# Mutations in a minibinder against a Paracoccaceae DUF4166 protein

The starting design was a 79-residue, three-helix minibinder modelled against a DUF4166 domain-containing protein from Paracoccaceae. None of these binders was made or assayed; all structures and binding effects were computed.

Target: MTETRSTHMTADVSRWQGHSSVRRGTSLWSRLLGQAFGFPAAGDQIPVEVTKTVTDSGEAWQRTFGARIFRSHLAATPHGMTERFGPFTFILGLTVENGVLHYPVDAGRLGPLPLPRWLLPSSEAREYVEGGVFRFDVKLRAPLTGDLLVHYQGTLTPATMDTRRPETST

Starting design: MSRSDEEARRIFRRLREFLEEVKEYLGNPAVVPFLRFLKKAVRRLGRRSDNPSVKYYSRELYREIKEVLRESEEILASQ

The two are predicted to dock like this:
């Protein structure tokens, strides 16, 4: 008999871990946008942790790339979702093609202020499961120039597998 | 000749124009973290650049952001 049966009752939290490669754009515009949005620094095999917590209005996400921590809140909409990073809210589309999730950036705002299109990156973000492993491949390009902003790709697996894998009934 | 100089001028002009729009929202607390992020990013860009135009535009924009940020913080403190 284990006390882990209550873990399923608290399954509003899920944790994932893995590694990612990160590439950053080098143009003036890409560097400015990347610093303004706080993208992780370039590197290989960067440790990644993701914690997702169910909330009343959606999910709170904490993503850690090495020492950099990113917090956001996702909420569903009829046509996709919103993702709020601090004062920014982005309107994301959601499409599924052959089991791959795509999240284009449709619009954004800073508090009540709509962000102009030239501050919105274009997104080639894909997330999918392959071989039982969650994979992500996110490439963002700068508006106006089309230059690379950031490209990160890697894998995630459940972090607390011991208490989660055999969901034991009480 | 210099694509970097032309790009810098266009980008900093658009940022200054956007900063003017932000001035209509200085009573909104969302503005402060944005201005702090932008200020830091502009300073780092200028310090890391070898391009004199980029250094000049970033220094001028940095000063302008500091002024707007101070004003925003004063307005919010009075609420």
């Amino acid at each position: 008999m284990t006390e882990t049966r209550s873990t399923h009752m608290t399954a509003d939290v899920s944790r994932w871990q893995g590694h990612s490669s990160v590439r950053r754009g080098t143009s003036l515009w890409s560097r400015l946008l990347g610093q303004a949005f706080g993208f992780p620094a370039a590197g290989d095999q960067i440790p990644v942790e993701v914690t997702k917590t169910v909330t009343d209005s959606g999910e709170a996400w904490q993503r850690t790339f090495g020492a950099r921590i990113f917090r956001s809140h996702l909420a569903a909409t009829p046509h996709g979702m919103t993702e709020r990073f601090g004062p920014f809210t982005f309107i994301l589309g959601l499409t599924v093609e052959n089991g791959v999730l795509h999240y284009p950036v449709d619009a954004g705002r800073l508090g009540p202020l709509p962000l102009p299109r030239w501050l919105l990156p274009s997104s080639e973000a894909r997330e999918y499961v392959e071989g039982g492993v969650f994979r992500f491949d996110v490439k963002l390009r700068a508006p106006l120039t089309g230059d690379l902003l950031v490209h990160y790709q890697g894998t995630l697996t459940p972090a607390t597998m011991d208490t989660r894998r055999p969901e034991t009934s009480t | 000749m210099s694509r970097s100089d032309e790009e810098a001028r266009r980008i900093f002009r658009r940022l200054r124009e956007f900063l003017e729009e932000v001035k209509e929202y200085l009573g909104n607390p969302a503005v402060v973290p944005f201005l702090r992020f932008l200020k830091k990013a502009v300073r780092r860009l200028g310090r890391r650049s070898d391009n004199p135009s980029v250094k000049y535009y970033s220094r001028e924009l940095y000063r302008e952001i500091k002024e707007v940020l101070r004003e925003s913080e004063e307005i919010l403190a009075s609420q």

On the binder's first helix, Ile11 and Leu15 met the target helix bearing Leu28, Trp29 and Leu32, while Phe18, Val22 and Tyr25 lay along the target's Pro112–Leu119 stretch. On the second, Phe34 contacted target Phe88 and Leu110, and Ala41 and Leu45 faced the target's Leu28–Gln35 segment. Each variant was compared with the baseline, the best design up to that point. Mutated positions always belong to the binder.

## Aspartate in place of Glu7, leucine in place of Phe18

Asp7 with Leu18 was predicted to impair binding. Glu7 had sat near the like-charged target Asp147, and Phe18 had nestled among target Leu113, Leu115, Pro116, Trp118 and Leu119. The variant could not be placed reliably. Leucine may have underfilled that hydrophobic patch, though neither mutation was tried alone.

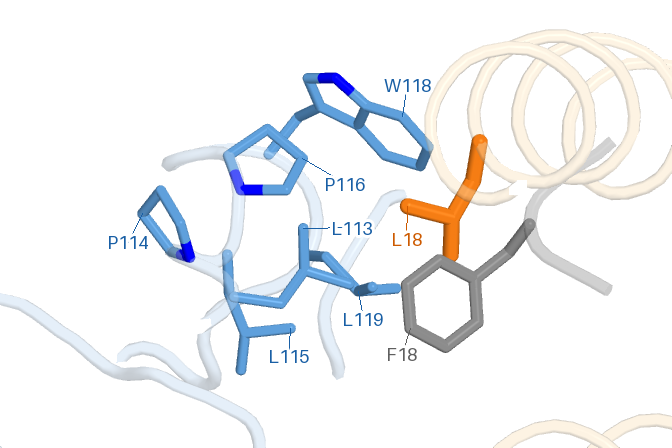
Leucine (orange) in place of Phe18 (gray), with target residues including Leu113, Trp118 and Leu119 in blue. Here and below, any dashes link polar atoms that lie close in one sampled model; the description keeps to bonds found in a majority of the models.

## Leucine in place of Val22

Scored against the target, the Leu22 variant lost predicted affinity. Val22 had rested on target Leu113, and with leucine no dependable binding mode emerged. The longer side chain may have been hard to accommodate there.

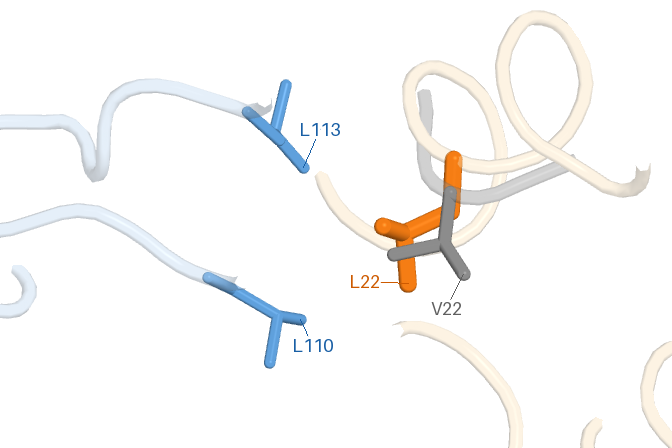
Leucine in place of Val22, beside target Leu110 and Leu113.

## Lysine in place of Arg14, glutamate in place of Arg48

The Lys14/Glu48 variant was expected to gain affinity, and became the baseline. Lysine kept arginine's contacts with target Trp118 and Leu144, while neither residue at 48 engaged the target consistently. Binder Leu15 traded target Trp118 for Trp29, and binder Arg44 settled against target Gln35. These contacts did not reveal which mutation helped.

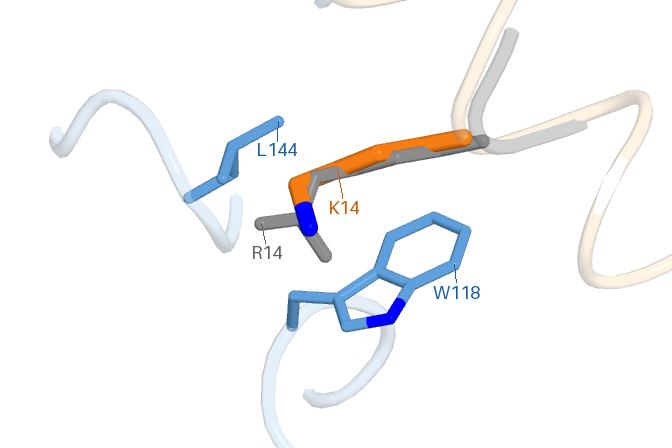
Lysine in place of Arg14, with target Trp118 and Leu144.

## Tyrosine in place of Ala30, phenylalanine in place of Pro33

The model classed Tyr30 with Phe33 as affinity-reducing. Ala30 had only grazed target Pro87, Leu110 and Gly111, and Pro33 had leaned on target Pro87. The variant's placement was uncertain; two aromatic rings may have crowded these target loops.

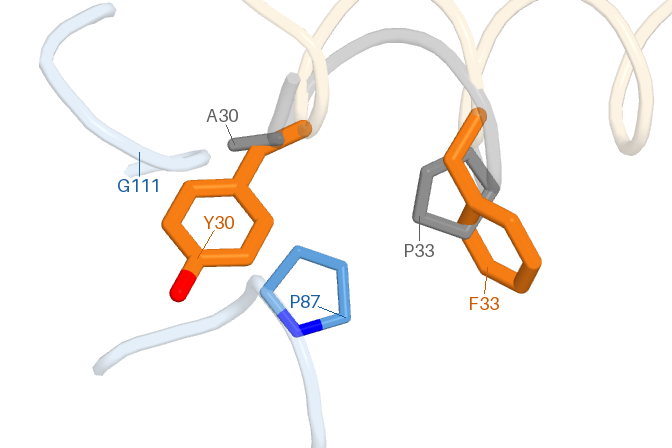
Tyrosine and phenylalanine in place of Ala30 and Pro33, near target Pro87 and Gly111.

## Serine in place of Arg44

Introducing Ser44 had little effect on predicted binding, and the baseline stood. Arg44 had lain against target Gln35 and hydrogen-bonded to it, whereas serine scarcely reached it. That bond appeared dispensable in this background.

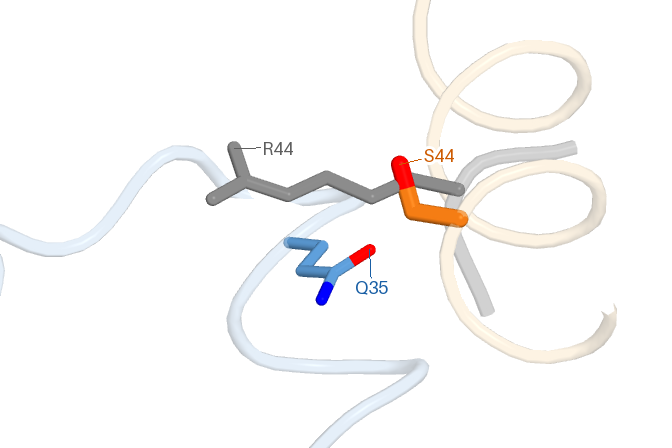
Serine in place of Arg44, beside target Gln35.

## Serine in place of Ala41

Ser41 lowered the computed affinity. Alanine had fitted against target Gln35 and Ala36; serine only brushed these and target Leu32. A hydroxyl probably suited this largely nonpolar surface poorly, since it is costly to bury without a partner.

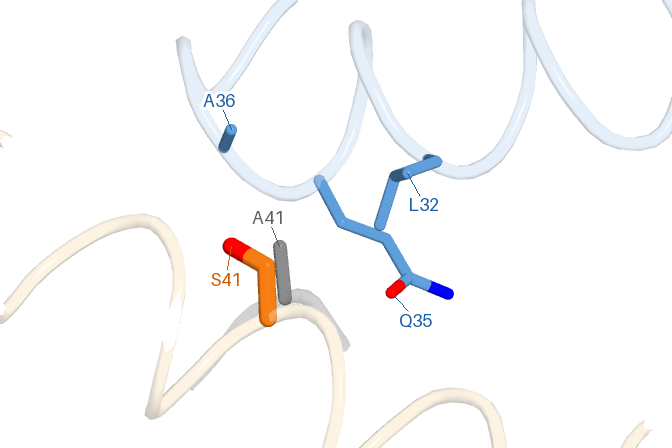
Serine in place of Ala41, with target Leu32, Gln35 and Ala36.

## Glutamine in place of Glu7, glutamate in place of Lys14

Gln7 with Glu14 was predicted to impair binding severely, and yielded no credible complex. Glutamine removed a negative charge near target Asp147, but glutamate introduced one where lysine had lain across target Trp118 and Leu144. A long, positive side chain plausibly suited the tryptophan ring better, although the mutations were not separated.

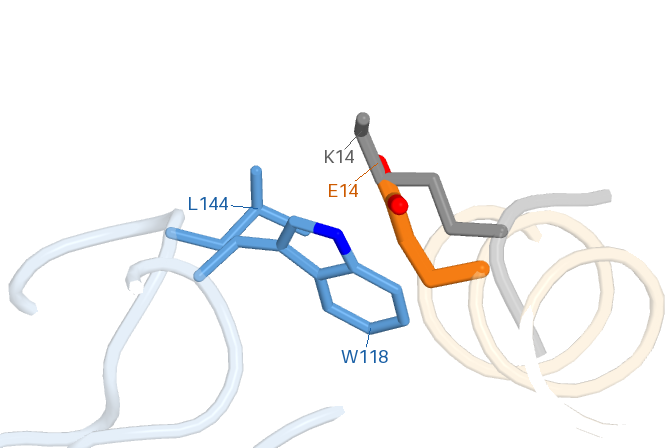
Glutamate in place of Lys14, overlaid on the earlier design's pose, with target Trp118 and Leu144.

## Isoleucine in place of Ala41

The Ile41 variant showed a gain in computed affinity and was carried forward. Isoleucine kept the contact with target Ala36 and exchanged target Gln35 for Trp29, apparently filling hydrophobic space that alanine had left open. Binder Ile11 and Leu15 switched from target Trp29 to Leu144, binder Arg44 reached target Leu32, and binder Glu7 no longer sat near target Asp147.

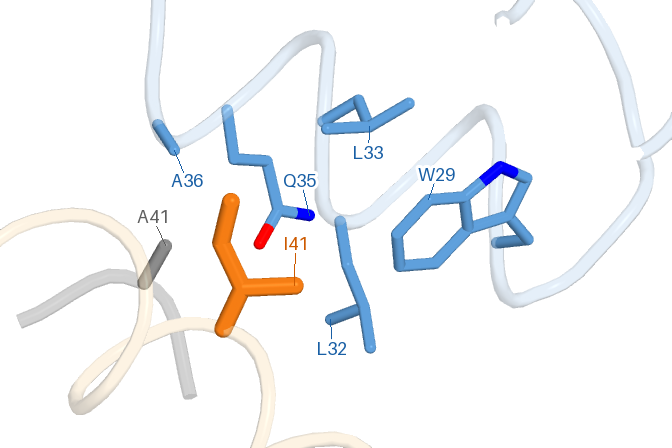
Isoleucine in place of Ala41, among target Trp29, Leu32, Leu33, Gln35 and Ala36.

## Serine in place of Pro33, histidine in place of Phe34

The Ser33/His34 variant was expected to lose much affinity, and its position on the target was unresolved. Pro33 had no persistent contact in this baseline, but Phe34 had pressed against target Phe88 and Leu110. A more polar ring between those hydrophobic partners was the likelier cause, though losing proline could also have altered the helix.

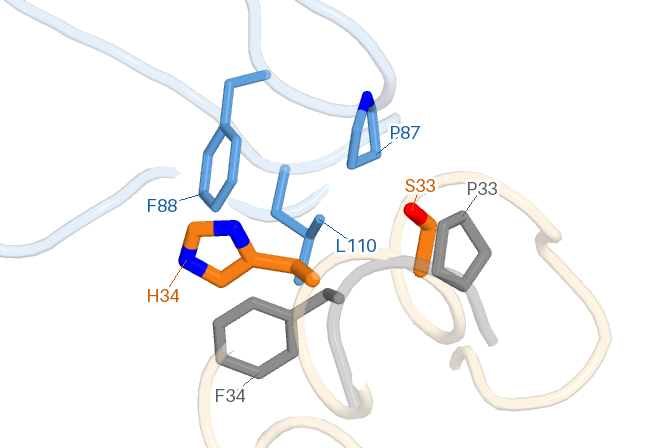
Serine and histidine in place of Pro33 and Phe34, overlaid on the earlier design's pose, with target Pro87, Phe88 and Leu110.

## Isoleucine in place of Val22, methionine in place of Arg44

Ile22 with Met44 was classed by prediction as strongly affinity-reducing. Like valine in this baseline, isoleucine just skimmed target Leu113. Methionine lost the hydrogen bond to target Gln35 and most of the contact with target Leu32. Binder Leu15 also left target Leu144, and binder Ile41 left target Ala36, suggesting a wider disturbance that could not be assigned to either mutation.

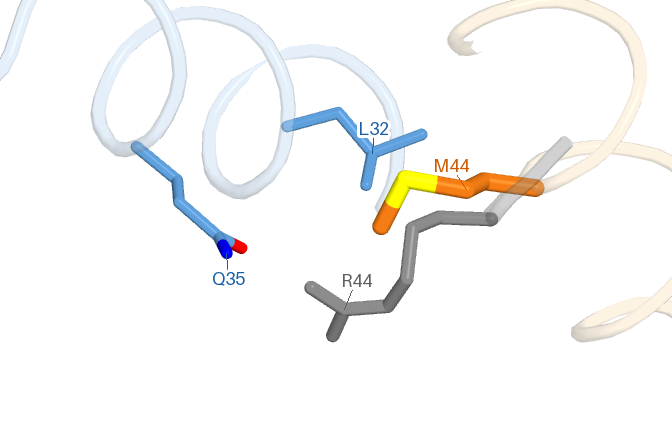
Methionine in place of Arg44, near target Leu32 and Gln35.

## Leucine in place of Phe37, phenylalanine in place of Ile41

Together, Leu37 and Phe41 greatly weakened modelled binding. Position 37 moved from target Ala36 and Phe37 to target Pro87, while Phe41 added target Leu33 to isoleucine's contacts. The binder shifted, pulling its Tyr25 off target Pro112 and its Arg44 off target Leu32 and Gln35. The ring at 41 may have been too bulky for the original seating.

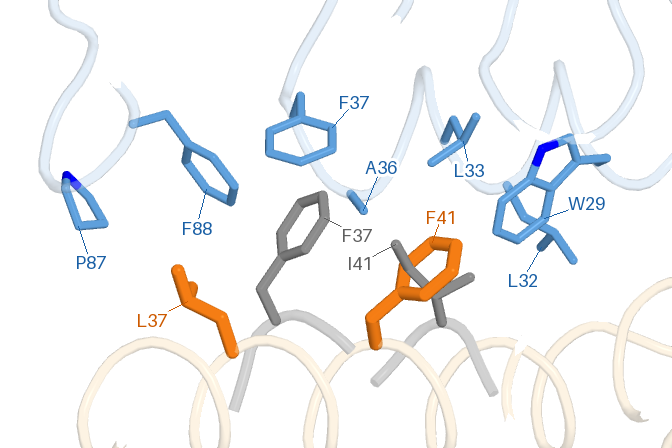
Leucine and phenylalanine in place of binder Phe37 and Ile41, with target residues including Trp29, Leu33, Ala36 and Pro87.

## Methionine in place of Phe37, phenylalanine in place of Arg44

Met37 with Phe44 sharply lowered predicted affinity. Methionine kept contact with target Phe37 and swapped target Ala36 for Phe88. Phe44 lay on target Leu32 and Gln35 without arginine's hydrogen bond. Binder Leu15 lost target Leu144, and binder Glu7 again approached target Asp147. This pair alone could not show which mutation was responsible.

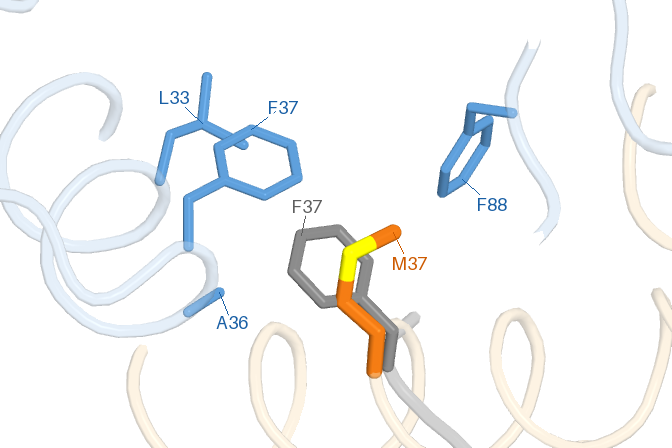
Methionine in place of binder Phe37, among target Leu33, Ala36, Phe37 and Phe88.

## Phenylalanine in place of Arg44

Phe44 alone was predicted to be a large impairment. The ring contacted target Leu28 and Leu32 but gave up the bond to target Gln35, while binder Leu15 and Ile41 lost target Leu144 and Ala36, respectively. Because serine had been tolerated earlier, the ring's bulk seemed a better explanation than the missing bond alone.

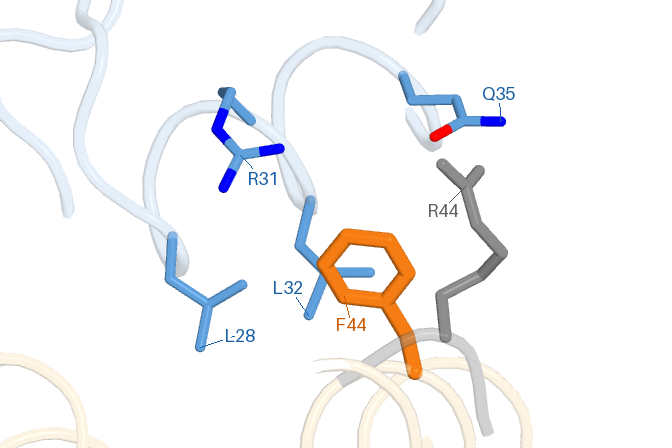
Phenylalanine in place of Arg44, with target Leu28, Arg31, Leu32 and Gln35.

## Methionine in place of Phe37, valine in place of Ile41

The Met37/Val41 variant scored a gain in predicted affinity and became the baseline. Methionine kept target Ala36 and traded target Phe37 for Phe88. Valine kept target Trp29 and traded target Ala36 for Leu32, and binder Ala30 closed onto target Leu110. A flexible chain and a smaller branched one may have let the helix fit more snugly, but the credit belonged to the pair.

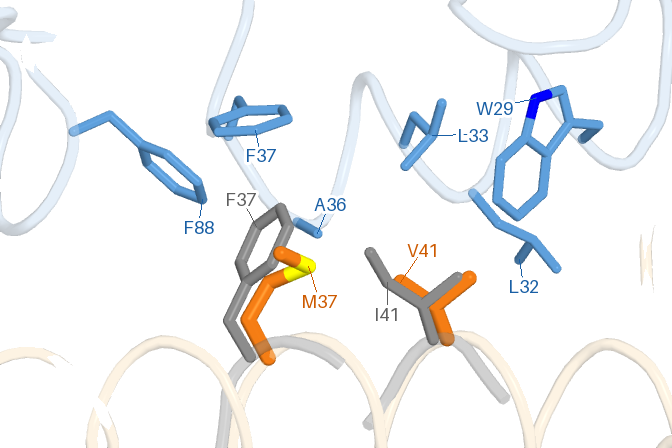
Methionine and valine in place of binder Phe37 and Ile41, with target residues including Trp29, Leu32, Ala36 and Phe88.

## Aspartate in place of Ala30, phenylalanine in place of Arg44

The Asp30/Phe44 variant was expected to lose affinity. Aspartate met target Pro87 and Gly111 instead of alanine's hydrophobic partner, target Leu110. Phe44 kept target Leu32 but not the bond to target Gln35, and binder Leu15 lost target Leu144. Given phenylalanine's earlier effect, aspartate was not necessarily harmful.

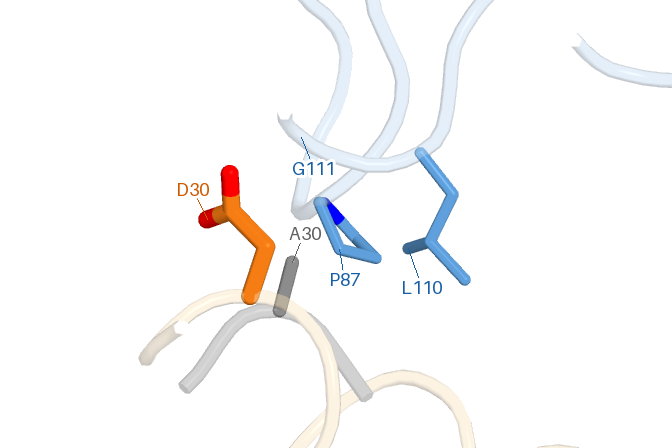
Aspartate in place of Ala30, near target Pro87, Leu110 and Gly111.

## Valine in place of Phe34, isoleucine in place of Glu48

The model classed Val34 with Ile48 as strongly affinity-reducing. The binder changed position: residue 34 left target Phe88 and Leu110 for Leu113, and residue 48 left target Leu28 for Leu32, Gln35 and Ala36. Binder Tyr25 and Asn28 both lost target Pro112. Removing an aromatic anchor while adding a hydrophobic group elsewhere may have encouraged the slide.

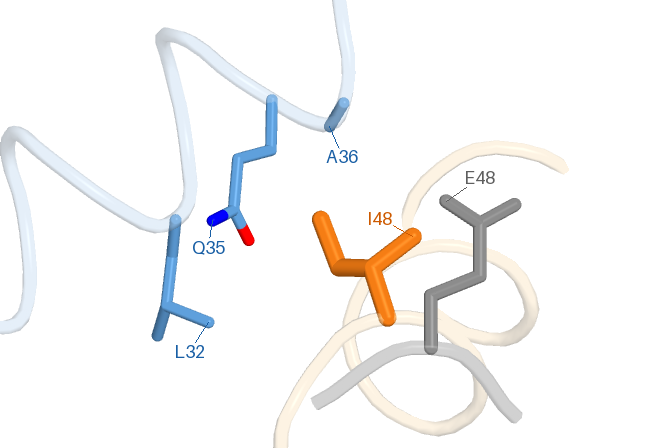
Isoleucine in place of Glu48, with the old binder overlaid on the new pose, beside target Leu32, Gln35 and Ala36.

## Phenylalanine in place of Arg44, with Met37 and Val41 present

Introduced into this baseline, Phe44 badly impaired predicted binding. It retained target Leu32 but lost the bond to target Gln35. Binder Val41 came off target Trp29 and binder Leu15 off target Leu144, again suggesting that the ring disturbed packing beyond its own site.

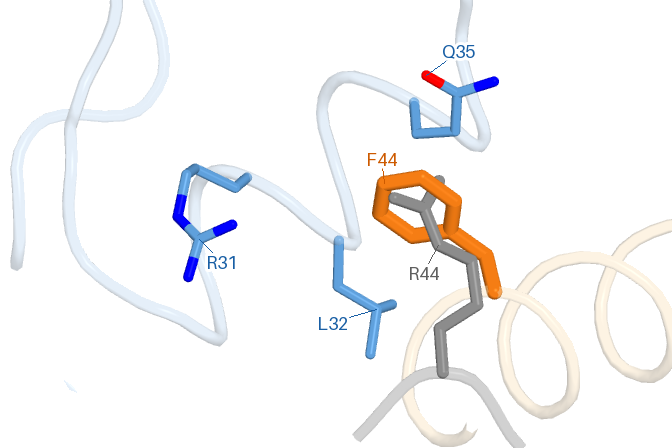
Phenylalanine in place of Arg44, near target Arg31, Leu32 and Gln35.

## Leucine in place of Phe18, glutamate in place of Leu45

Leu18 with Glu45 lowered the computed affinity. Leucine held target Trp118 and Leu119 but lost phenylalanine's reach to target Leu110, Leu113, Leu115 and Pro116. Glu45 kept target Leu28 and Leu32, lost target Trp29, and formed a salt bridge with target Arg31. That bridge apparently did not repay the lost hydrophobic packing.

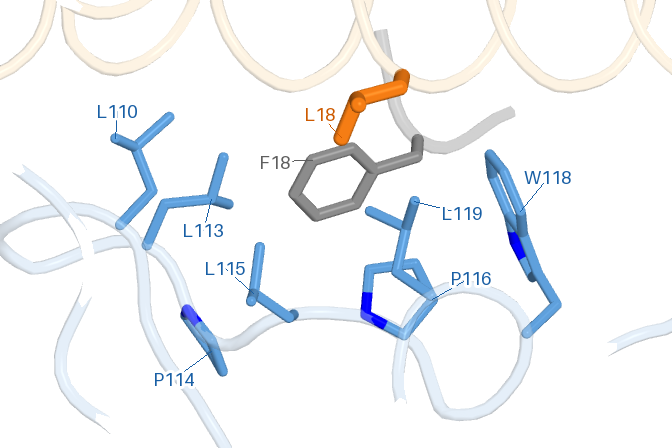
Leucine in place of Phe18, with target residues including Leu110, Leu113, Trp118 and Leu119.

## The final design and what the predictions favored

The best design was the Met37/Val41 variant, which also carried Lys14 and Glu48. Its interface was modelled with confidence, and its predicted binding was far better than that of the start.

Final design: MSRSDEEARRIFRKLREFLEEVKEYLGNPAVVPFLRMLKKVVRRLGRESDNPSVKYYSRELYREIKEVLRESEEILASQ

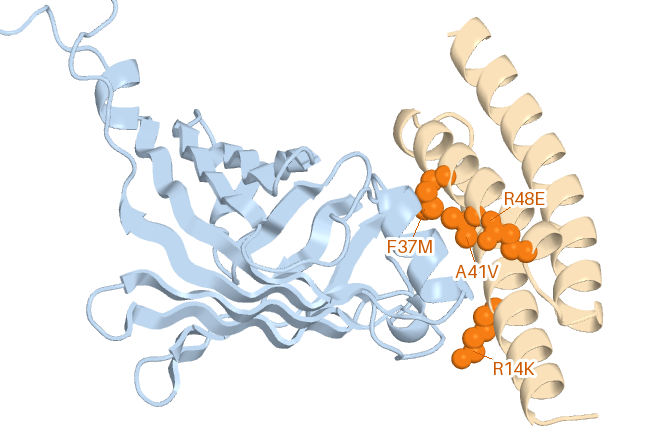
The final complex, with the target pale blue, the binder pale orange and side chains differing from the start as orange spheres.

The predictions favored close hydrophobic packing by the first two helices. Phenylalanine suited binder position 18, against the target's Leu110–Leu119 stretch, and position 34, against target Phe88 and Leu110, although both were only changed alongside other mutations. Position 41 preferred a branched aliphatic side chain against target Trp29, best as valine paired with Met37 and flanked by Leu45. Lysine served at 14, across target Trp118 and Leu144, and the better designs kept binder Ile11 and Leu15 against target Leu144. Position 44 accepted arginine or, in an earlier baseline, serine.

The clearest choices to avoid were phenylalanine at 44, serine at 41 and leucine at 22. Paired mutations also argued against a negative charge at 14, aromatic rings at 30, 33 and 41, and giving up hydrophobic coverage for a salt bridge.